Scientist: The target is a bacterial acetyltransferase: MISSSRSGLSPIKLGNNVMVAQNVQIIGGNHAFNRTDLPMMFQGEGKQGPIVIENDVWLGASCIILTGVTIGEGAIIAAGSVVTKSVEPYSIVGGNPAKLIKKRENE

The starting binder is a nanobody, numbered sequentially along its chain: EVQLVESGGGLVQAGGSLGLSCSASGLIDPALYMGWYRQAPGKQREFVARIGVFGKTKYADTVKGRFTISRDNAKNTVYLQMNSLKPEDTAVYYCSSEDIYDNDYWGQGTLVTVSS

In silico complex, binder last:
Amino acid sequence: MISSSRSGLSPIKLGNNVMVAQNVQIIGGNHAFNRTDLPMMFQGEGKQGPIVIENDVWLGASCIILTGVTIGEGAIIAAGSVVTKSVEPYSIVGGNPAKLIKKRENE
Amino acid sequence: EVQLVESGGGLVQAGGSLGLSCSASGLIDPALYMGWYRQAPGKQREFVARIGVFGKTKYADTVKGRFTISRDNAKNTVYLQMNSLKPEDTAVYYCSSEDIYDNDYWGQGTLVTVSS
Repeated sequence: MISSSRSGLSPIKLGNNVMVAQNVQIIGGNHAFNRTDLPMMFQGEGKQGPIVIENDVWLGASCIILTGVTIGEGAIIAAGSVVTKSVEPYSIVGGNPAKLIKKRENE
Repeated sequence: EVQLVESGGGLVQAGGSLGLSCSASGLIDPALYMGWYRQAPGKQREFVARIGVFGKTKYADTVKGRFTISRDNAKNTVYLQMNSLKPEDTAVYYCSSEDIYDNDYWGQGTLVTVSS
């Protein structure tokens, strides 16, 4: 099951053979926080962009995918991860924020 | 605790078929690879086949065309269909698994005997 909080402003594109485990959340927007001269609530929307999940991706249980990231072909998102940056193809990432665990071997 | 349990071994006549299965329990994420190795008496353990989480397979040359590996990711179970069996296929067959954290797991093995 995929949940999205702002899918209308951040289109979500899913490739082929994307395996989605339980309770995956895809979040389409953030508040802006890159200005220090204004309180966060008065800044415009932060980073936004399409969320693209390419072919042959595994989205682990209870992972969270934030706005503007591309999850490259063959990537695996470990259970419970929070993906804040794009993931290179054939990468295994995990944690909050998700970091590279390893690259998959090309076979 | 991750445990791999093989089943399906036994005695079969040459030319026959046998299916092996192996269930992995205790994995939260799917196994990155699941596969089979075998060890004949007096020989070193050798690779038979493996299958990745997205279904890509690899086979030893000695079994290509006769053996088919498959897996069910929801059950963390790997299968090996062995056809056209030969006496030289006689071995203890071990299930193997590699998780996404580089941990390797092995089953205790199941004996396959192919009589002539």

All structures and binding outcomes here are predictions, with no experimental measurements behind them.

The binder's Val53, in CDR2, rests against the target's Trp58. Is Val53Leu worth pursuing?

Colleague: Not for binding, which is predicted to be about unchanged. Leucine keeps that contact and also reaches target Ile76, to no evident benefit. The starting design remains the current lead.

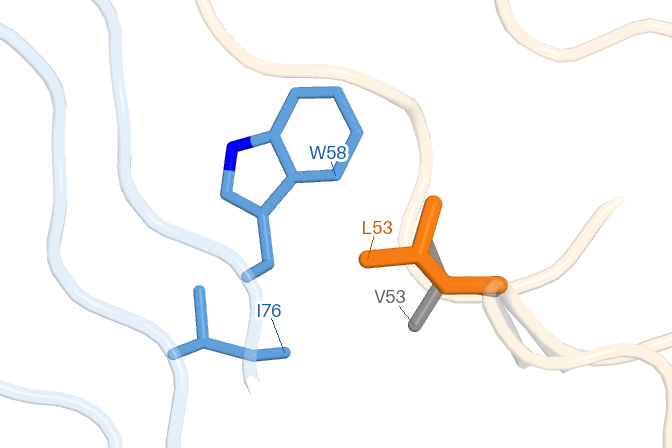
Val53Leu beside target Trp58 and Ile76, with the old side chain gray, the new one orange and target residues blue. Only one of the repeated predictions is pictured each time, with dashes for its possible hydrogen bonds; the text goes by what most predictions agree on, which may be fewer bonds.

Scientist: Binder Lys56 lies against target Glu107 and hydrogen-bonds to its backbone, while binder Asp99 has no stable target contact. Does Lys56His with Asp99Trp strengthen binding?

Colleague: No, predicted binding gets far weaker, and no reliable pose emerges. Losing lysine beside an acidic residue or adding bulk to CDR3 could each be responsible.

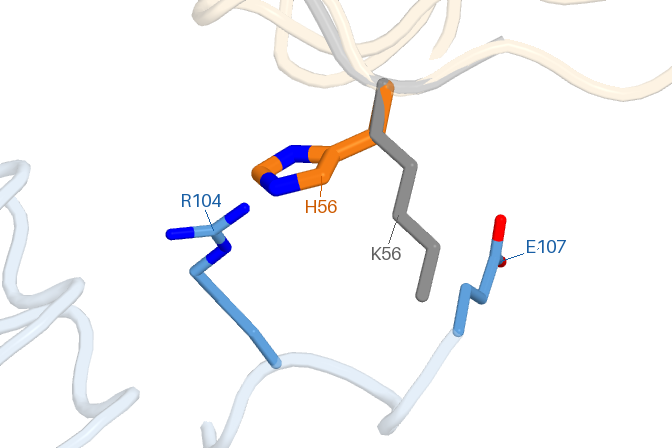
Lys56His, laid onto the earlier pose, near target Arg104 and Glu107.

Scientist: Binder Arg50 makes no lasting contact with the target. Would Arg50Gln make the binder better?

Colleague: Probably not; it looks worse in the prediction, and its placement is uncertain. Direct contacts don't explain this.

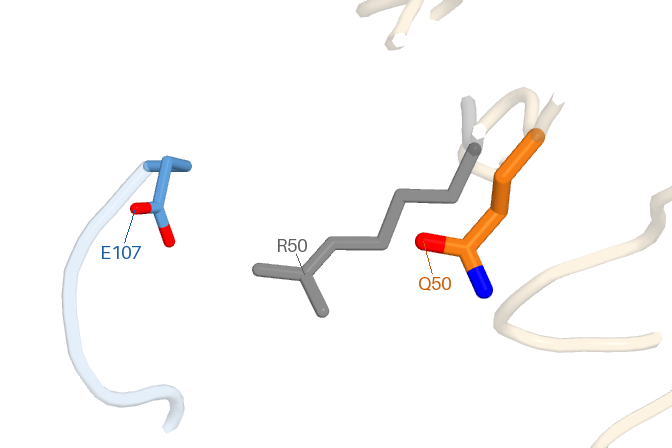
Arg50Gln with target Glu107.

Scientist: Binder Phe54 touches target Met19, Asp56, Val57, Trp58, Ile76 and Arg104. Would binding be better or worse after Phe54Trp?

Colleague: Far better, by prediction, making this the current lead. The pose shifts, and tryptophan settles among target Ile76, Tyr90, Ser91, Ile92, Lys103, Arg104 and Glu107. Its side chain hydrogen-bonds to the backbone of target Gly74, and its backbone to Glu107. The larger ring, with an NH that phenylalanine lacks, probably outweighs losses such as binder Glu98's salt bridge to target Lys102.

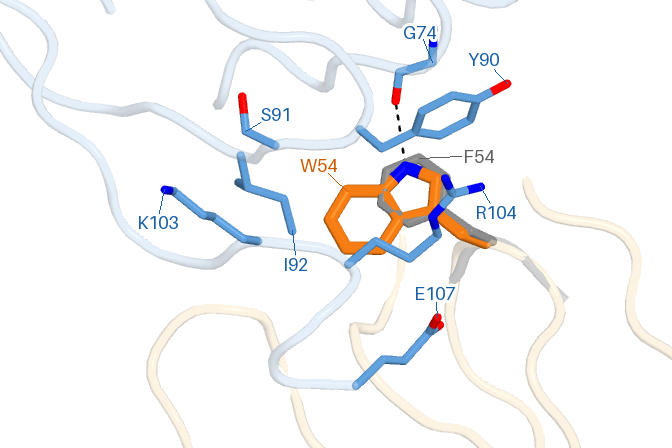
Phe54Trp, with the old binder laid onto the new pose, among target Gly74, Tyr90, Ser91, Ile92, Lys103, Arg104 and Glu107.

Scientist: In CDR1, Asp29 touches target Ala78 and hydrogen-bonds to the backbone of target Ala79. Is Asp29Glu favourable or unfavourable?

Colleague: Strongly unfavourable in the prediction, with no dependable pose. The charge is the same, so the extra length probably spoils a close fit against that backbone.

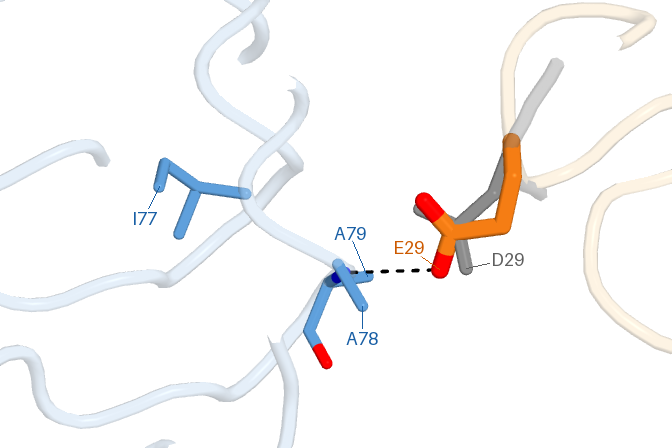
Asp29Glu beside target Ile77, Ala78 and Ala79.

Scientist: Binder Pro30 sits against target Trp58. Would Pro30Gly disrupt binding?

Colleague: Yes, predicted binding is badly disrupted, and the pose is uncertain. Glycine likely removes both a nonpolar surface for the tryptophan and the stiffness that shapes CDR1.

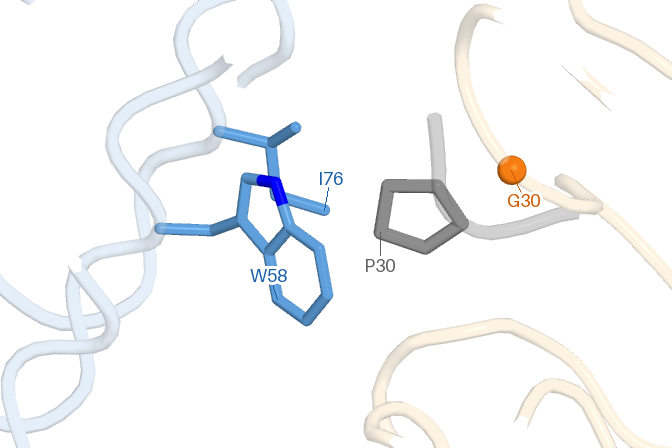
Pro30Gly, laid onto the earlier pose, near target Trp58 and Ile76.

Scientist: Binder Asp29 meets target Ala78 and Ala79, while binder Tyr33 touches target Glu107 and hydrogen-bonds to target Asn106's backbone. Is Asp29Asn with Tyr33Lys worth pursuing?

Colleague: Yes, it is predicted to bind better and becomes the current lead. Asn29 preserves aspartate's contacts. Lys33 stays against Glu107 without the Asn106 bond. Binder Leu32 now reaches Glu107 too, though binder Lys56 loses its bond to that residue's backbone. Positive charge near the glutamate may help, but neither mutation can be credited alone.

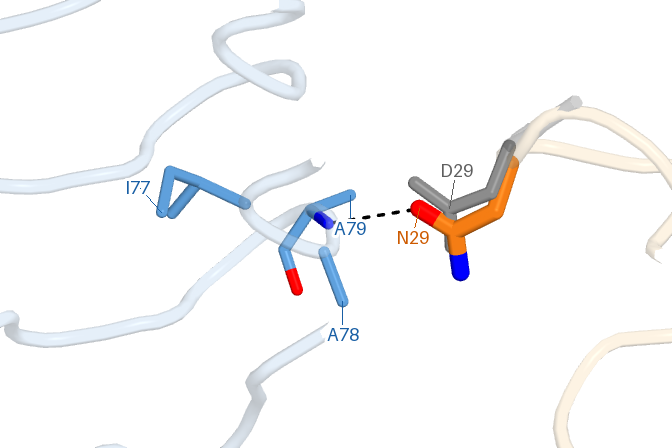
Asp29Asn beside target Ile77, Ala78 and Ala79.

Scientist: Binder Gly55 grazes target Glu107, and Tyr101 in CDR3 leans on target Ile101. Does Gly55Ser with Tyr101Arg strengthen the hold?

Colleague: No, computed binding gets much weaker. Ser55 gains a backbone hydrogen bond to Glu107, but binder Leu32 loses that residue and Arg101 only brushes the isoleucine. A charged side chain may replace aromatic packing poorly, though serine could share the blame.

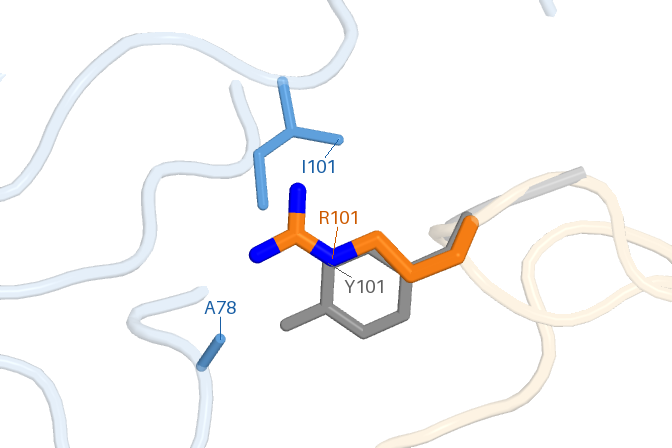
Tyr101Arg near target Ala78 and Ile101.

Scientist: Binder Val53 now touches target Ile76, and its backbone hydrogen-bonds to target Glu107. Would Val53Ile improve the binder?

Colleague: Probably not; predicted binding looks worse. Both contacts survive, and binder Gly55 gains a backbone bond to Glu107. However, binder Ile28 and Leu32 lose their packing against target Ala79 and Glu107, respectively. The added bulk may nudge CDR1 out of place.

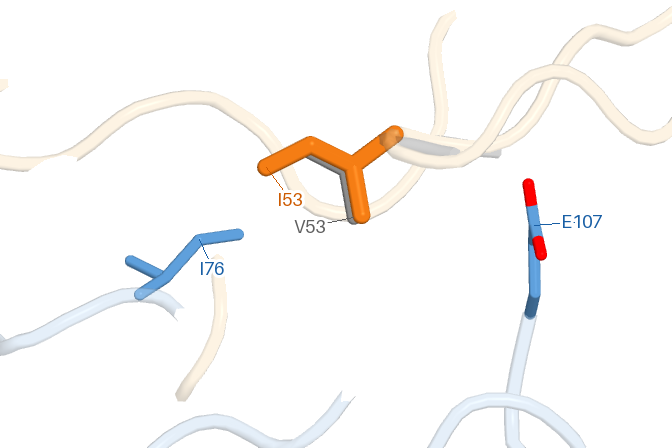
Val53Ile beside target Ile76 and Glu107.

Scientist: Binder Asn29 holds target Ala78 and Ala79, and binder Ile100 touches target Ile92. Is binding better or worse after Asn29Ser with Ile100Gln?

Colleague: Far worse, apparently, and the prediction offers no trustworthy pose. Serine may fall short of the backbone hydrogen bond, and glutamine may suit the nonpolar contact poorly; their effects can't be separated.

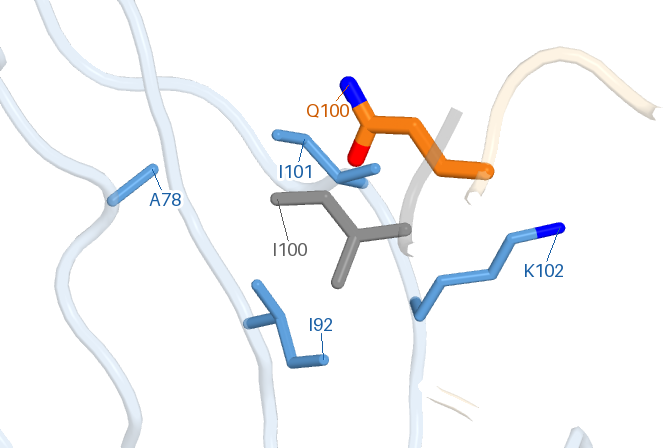
Ile100Gln, laid onto the earlier pose, near target Ala78, Ile92, Ile101 and Lys102.

Scientist: Binder Asn29 and Trp54 hydrogen-bond to the target backbone at Ala79 and Gly74, respectively. Is Asn29Asp with Trp54Phe favourable or unfavourable?

Colleague: Very unfavourable, as modelled. Asp29 keeps its bond, but the pose shifts and Phe54 returns to its original patch around target Trp58. Binder Glu98 regains its salt bridge without rescuing the variant. Losing the tryptophan anchor is a plausible cause, though this pair doesn't isolate it.

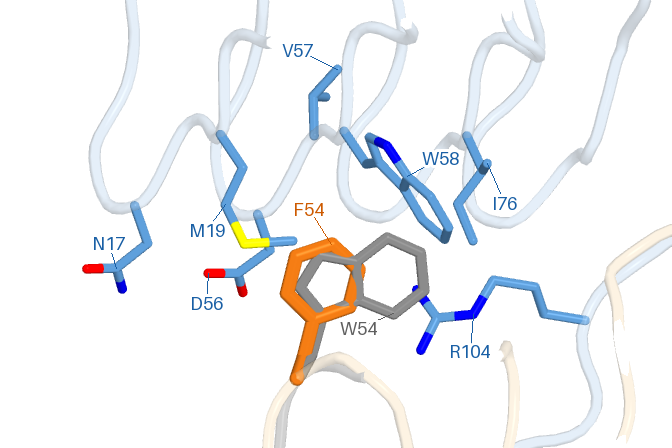
Trp54Phe, with the old binder laid onto the new pose, among target Asn17, Met19, Asp56, Val57, Trp58, Ile76 and Arg104.

Scientist: Would Trp54Phe alone, replacing the ring that sits by target Gly74 and Tyr90, disrupt binding?

Colleague: Yes, severely, according to the prediction. Phenylalanine lies against target Asp56, Val57, Trp58, Ile76 and Arg104, without the Gly74 bond, and binder Ile28 and Leu32 lose their previous partners. This supports tryptophan as the anchor.

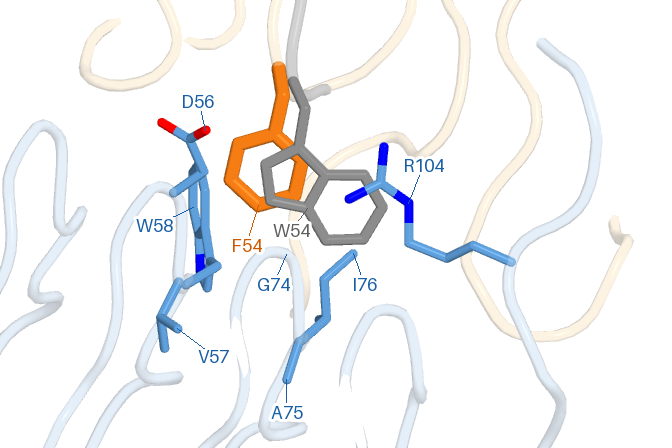
Trp54Phe, with the old binder laid onto the new pose, among target Asp56, Val57, Trp58, Gly74, Ala75, Ile76 and Arg104.

Scientist: Binder Val53 contacts target Ile76 and Glu107. Is Val53Asn worth pursuing?

Colleague: No, it is expected to bind far worse, and it can't be placed reliably. A polar amide is probably a poor partner for the target's isoleucine.

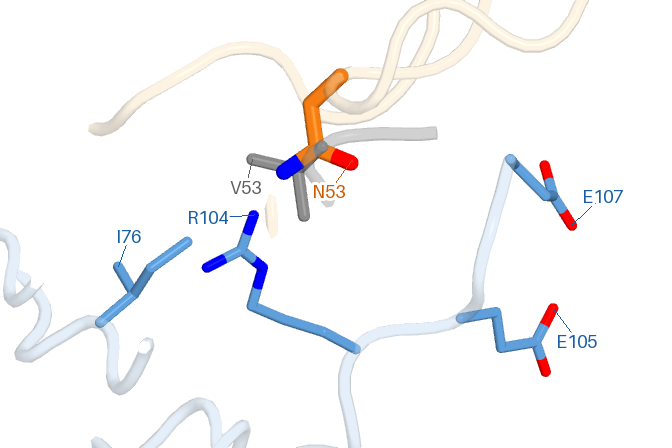
Val53Asn near target Ile76, Arg104, Glu105 and Glu107.

Scientist: Binder Ile28 rests on target Ala79. Does Ile28Tyr strengthen binding?

Colleague: No, predicted binding stays roughly where it is, so the current lead stands. Tyrosine only skims Ala79, suggesting that close packing here isn't essential.

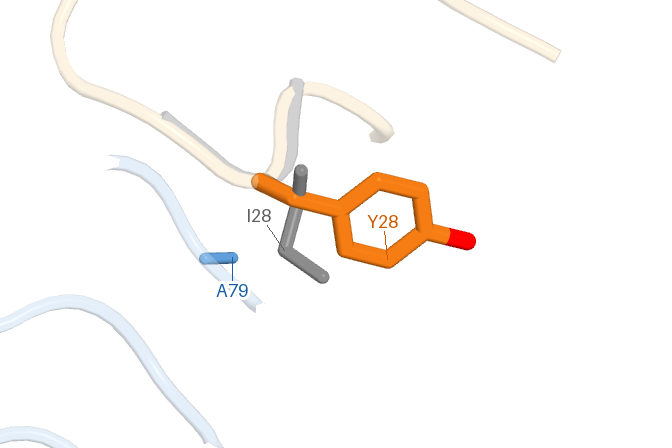
Ile28Tyr beside target Ala79.

Scientist: Binder Gly52 lightly brushes target Glu107, and binder Tyr101 lies against target Ile101. Would Gly52Ala with Tyr101Trp make the binder better?

Colleague: Probably not; it looks far worse in the prediction, with no settled pose. Alanine may crowd CDR2, or tryptophan may be too large for the isoleucine contact.

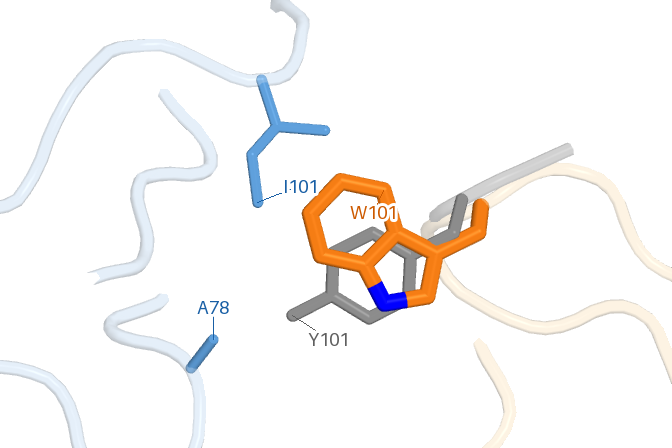
Tyr101Trp near target Ala78 and Ile101.

Scientist: Take binder Asn29 and Trp54 again, bonded to target Ala79 and Gly74. Would binding be better or worse after Asn29Glu with Trp54Phe?

Colleague: Much worse, the prediction suggests, and the binder's position is unclear. Glutamate at 29 and phenylalanine at 54 each hurt separately, so both probably contribute.

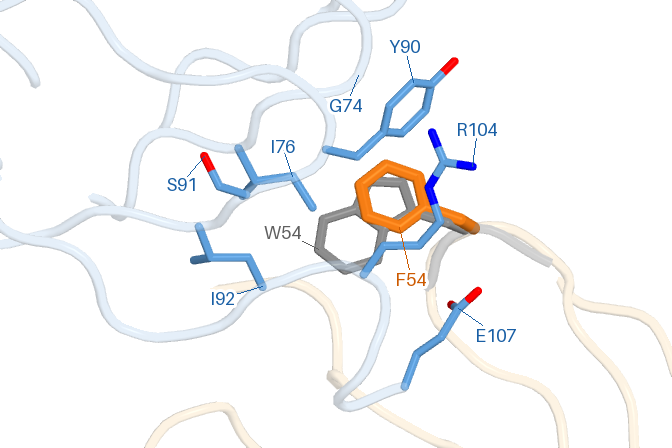
Trp54Phe, laid onto the earlier pose, among target Gly74, Ile76, Tyr90, Ser91, Ile92, Arg104 and Glu107.

Scientist: Binder Val53 and Tyr101 touch target Ile76 and Ile101, respectively. Is Val53Thr with Tyr101Phe favourable or unfavourable?

Colleague: Highly unfavourable for predicted binding, with no convincing pose. Threonine keeps valine's shape but brings a hydroxyl to a nonpolar contact, which may be costly. Removing tyrosine's hydroxyl could also matter.

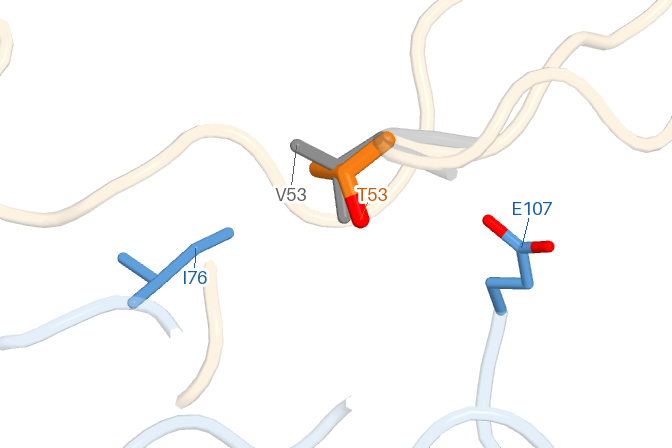
Val53Thr, laid onto the earlier pose, near target Ile76 and Glu107.

Scientist: Binder Lys56 lies along target Glu107 and hydrogen-bonds to it through its own backbone. Would Lys56Asn disrupt binding?

Colleague: Yes, modelled binding weakens. Asn56 has no persistent target contact, and binder Leu32, Lys33 and Val53 also lose interactions with Glu107. The long, positive side chain may help hold that terminal residue in place for its neighbours.

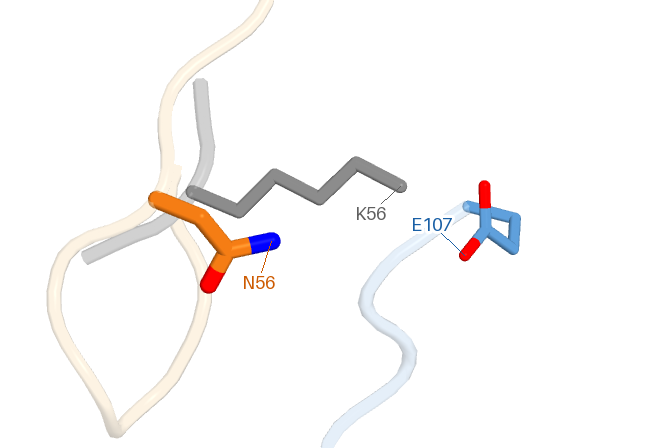
Lys56Asn beside target Glu107.

Scientist: Which design is best overall?

Colleague: The current lead, carrying Asp29Asn, Tyr33Lys and Phe54Trp, has a confidently modelled interface and is predicted to bind far better than the start: EVQLVESGGGLVQAGGSLGLSCSASGLINPALKMGWYRQAPGKQREFVARIGVWGKTKYADTVKGRFTISRDNAKNTVYLQMNSLKPEDTAVYYCSSEDIYDNDYWGQGTLVTVSS

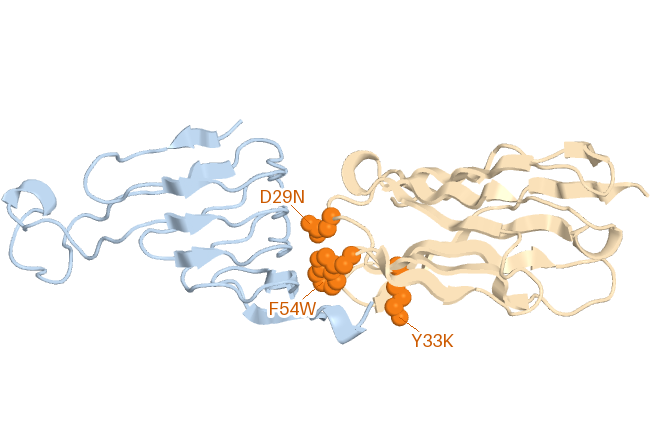
The final complex, with the target pale blue, the binder pale orange and side chains that differ from the start as orange spheres.

Scientist: What does this target want from a binder?

Colleague: Above all, the predictions favour tryptophan at binder position 54, packed among target Ile76, Tyr90, Ile92 and Arg104 and bonded to the target backbone at Gly74. They favour a small, nonpolar valine at 53, proline at 30 against target Trp58, and a short hydrogen-bonding asparagine or aspartate at 29. Target Glu107 appears to suit lysine at binder position 56 and possibly 33. Binder Ile100 and Tyr101 cover the target's Ile92 and Ile101, though their importance is inferred only from paired mutations, and binder Asp102 forms a salt bridge with target Lys102.

In this binder, the predictions argue against phenylalanine at 54, glutamate at 29, glycine at 30, asparagine at 56, and isoleucine or a polar side chain at 53. They also favour keeping Arg50, even without a steady target contact.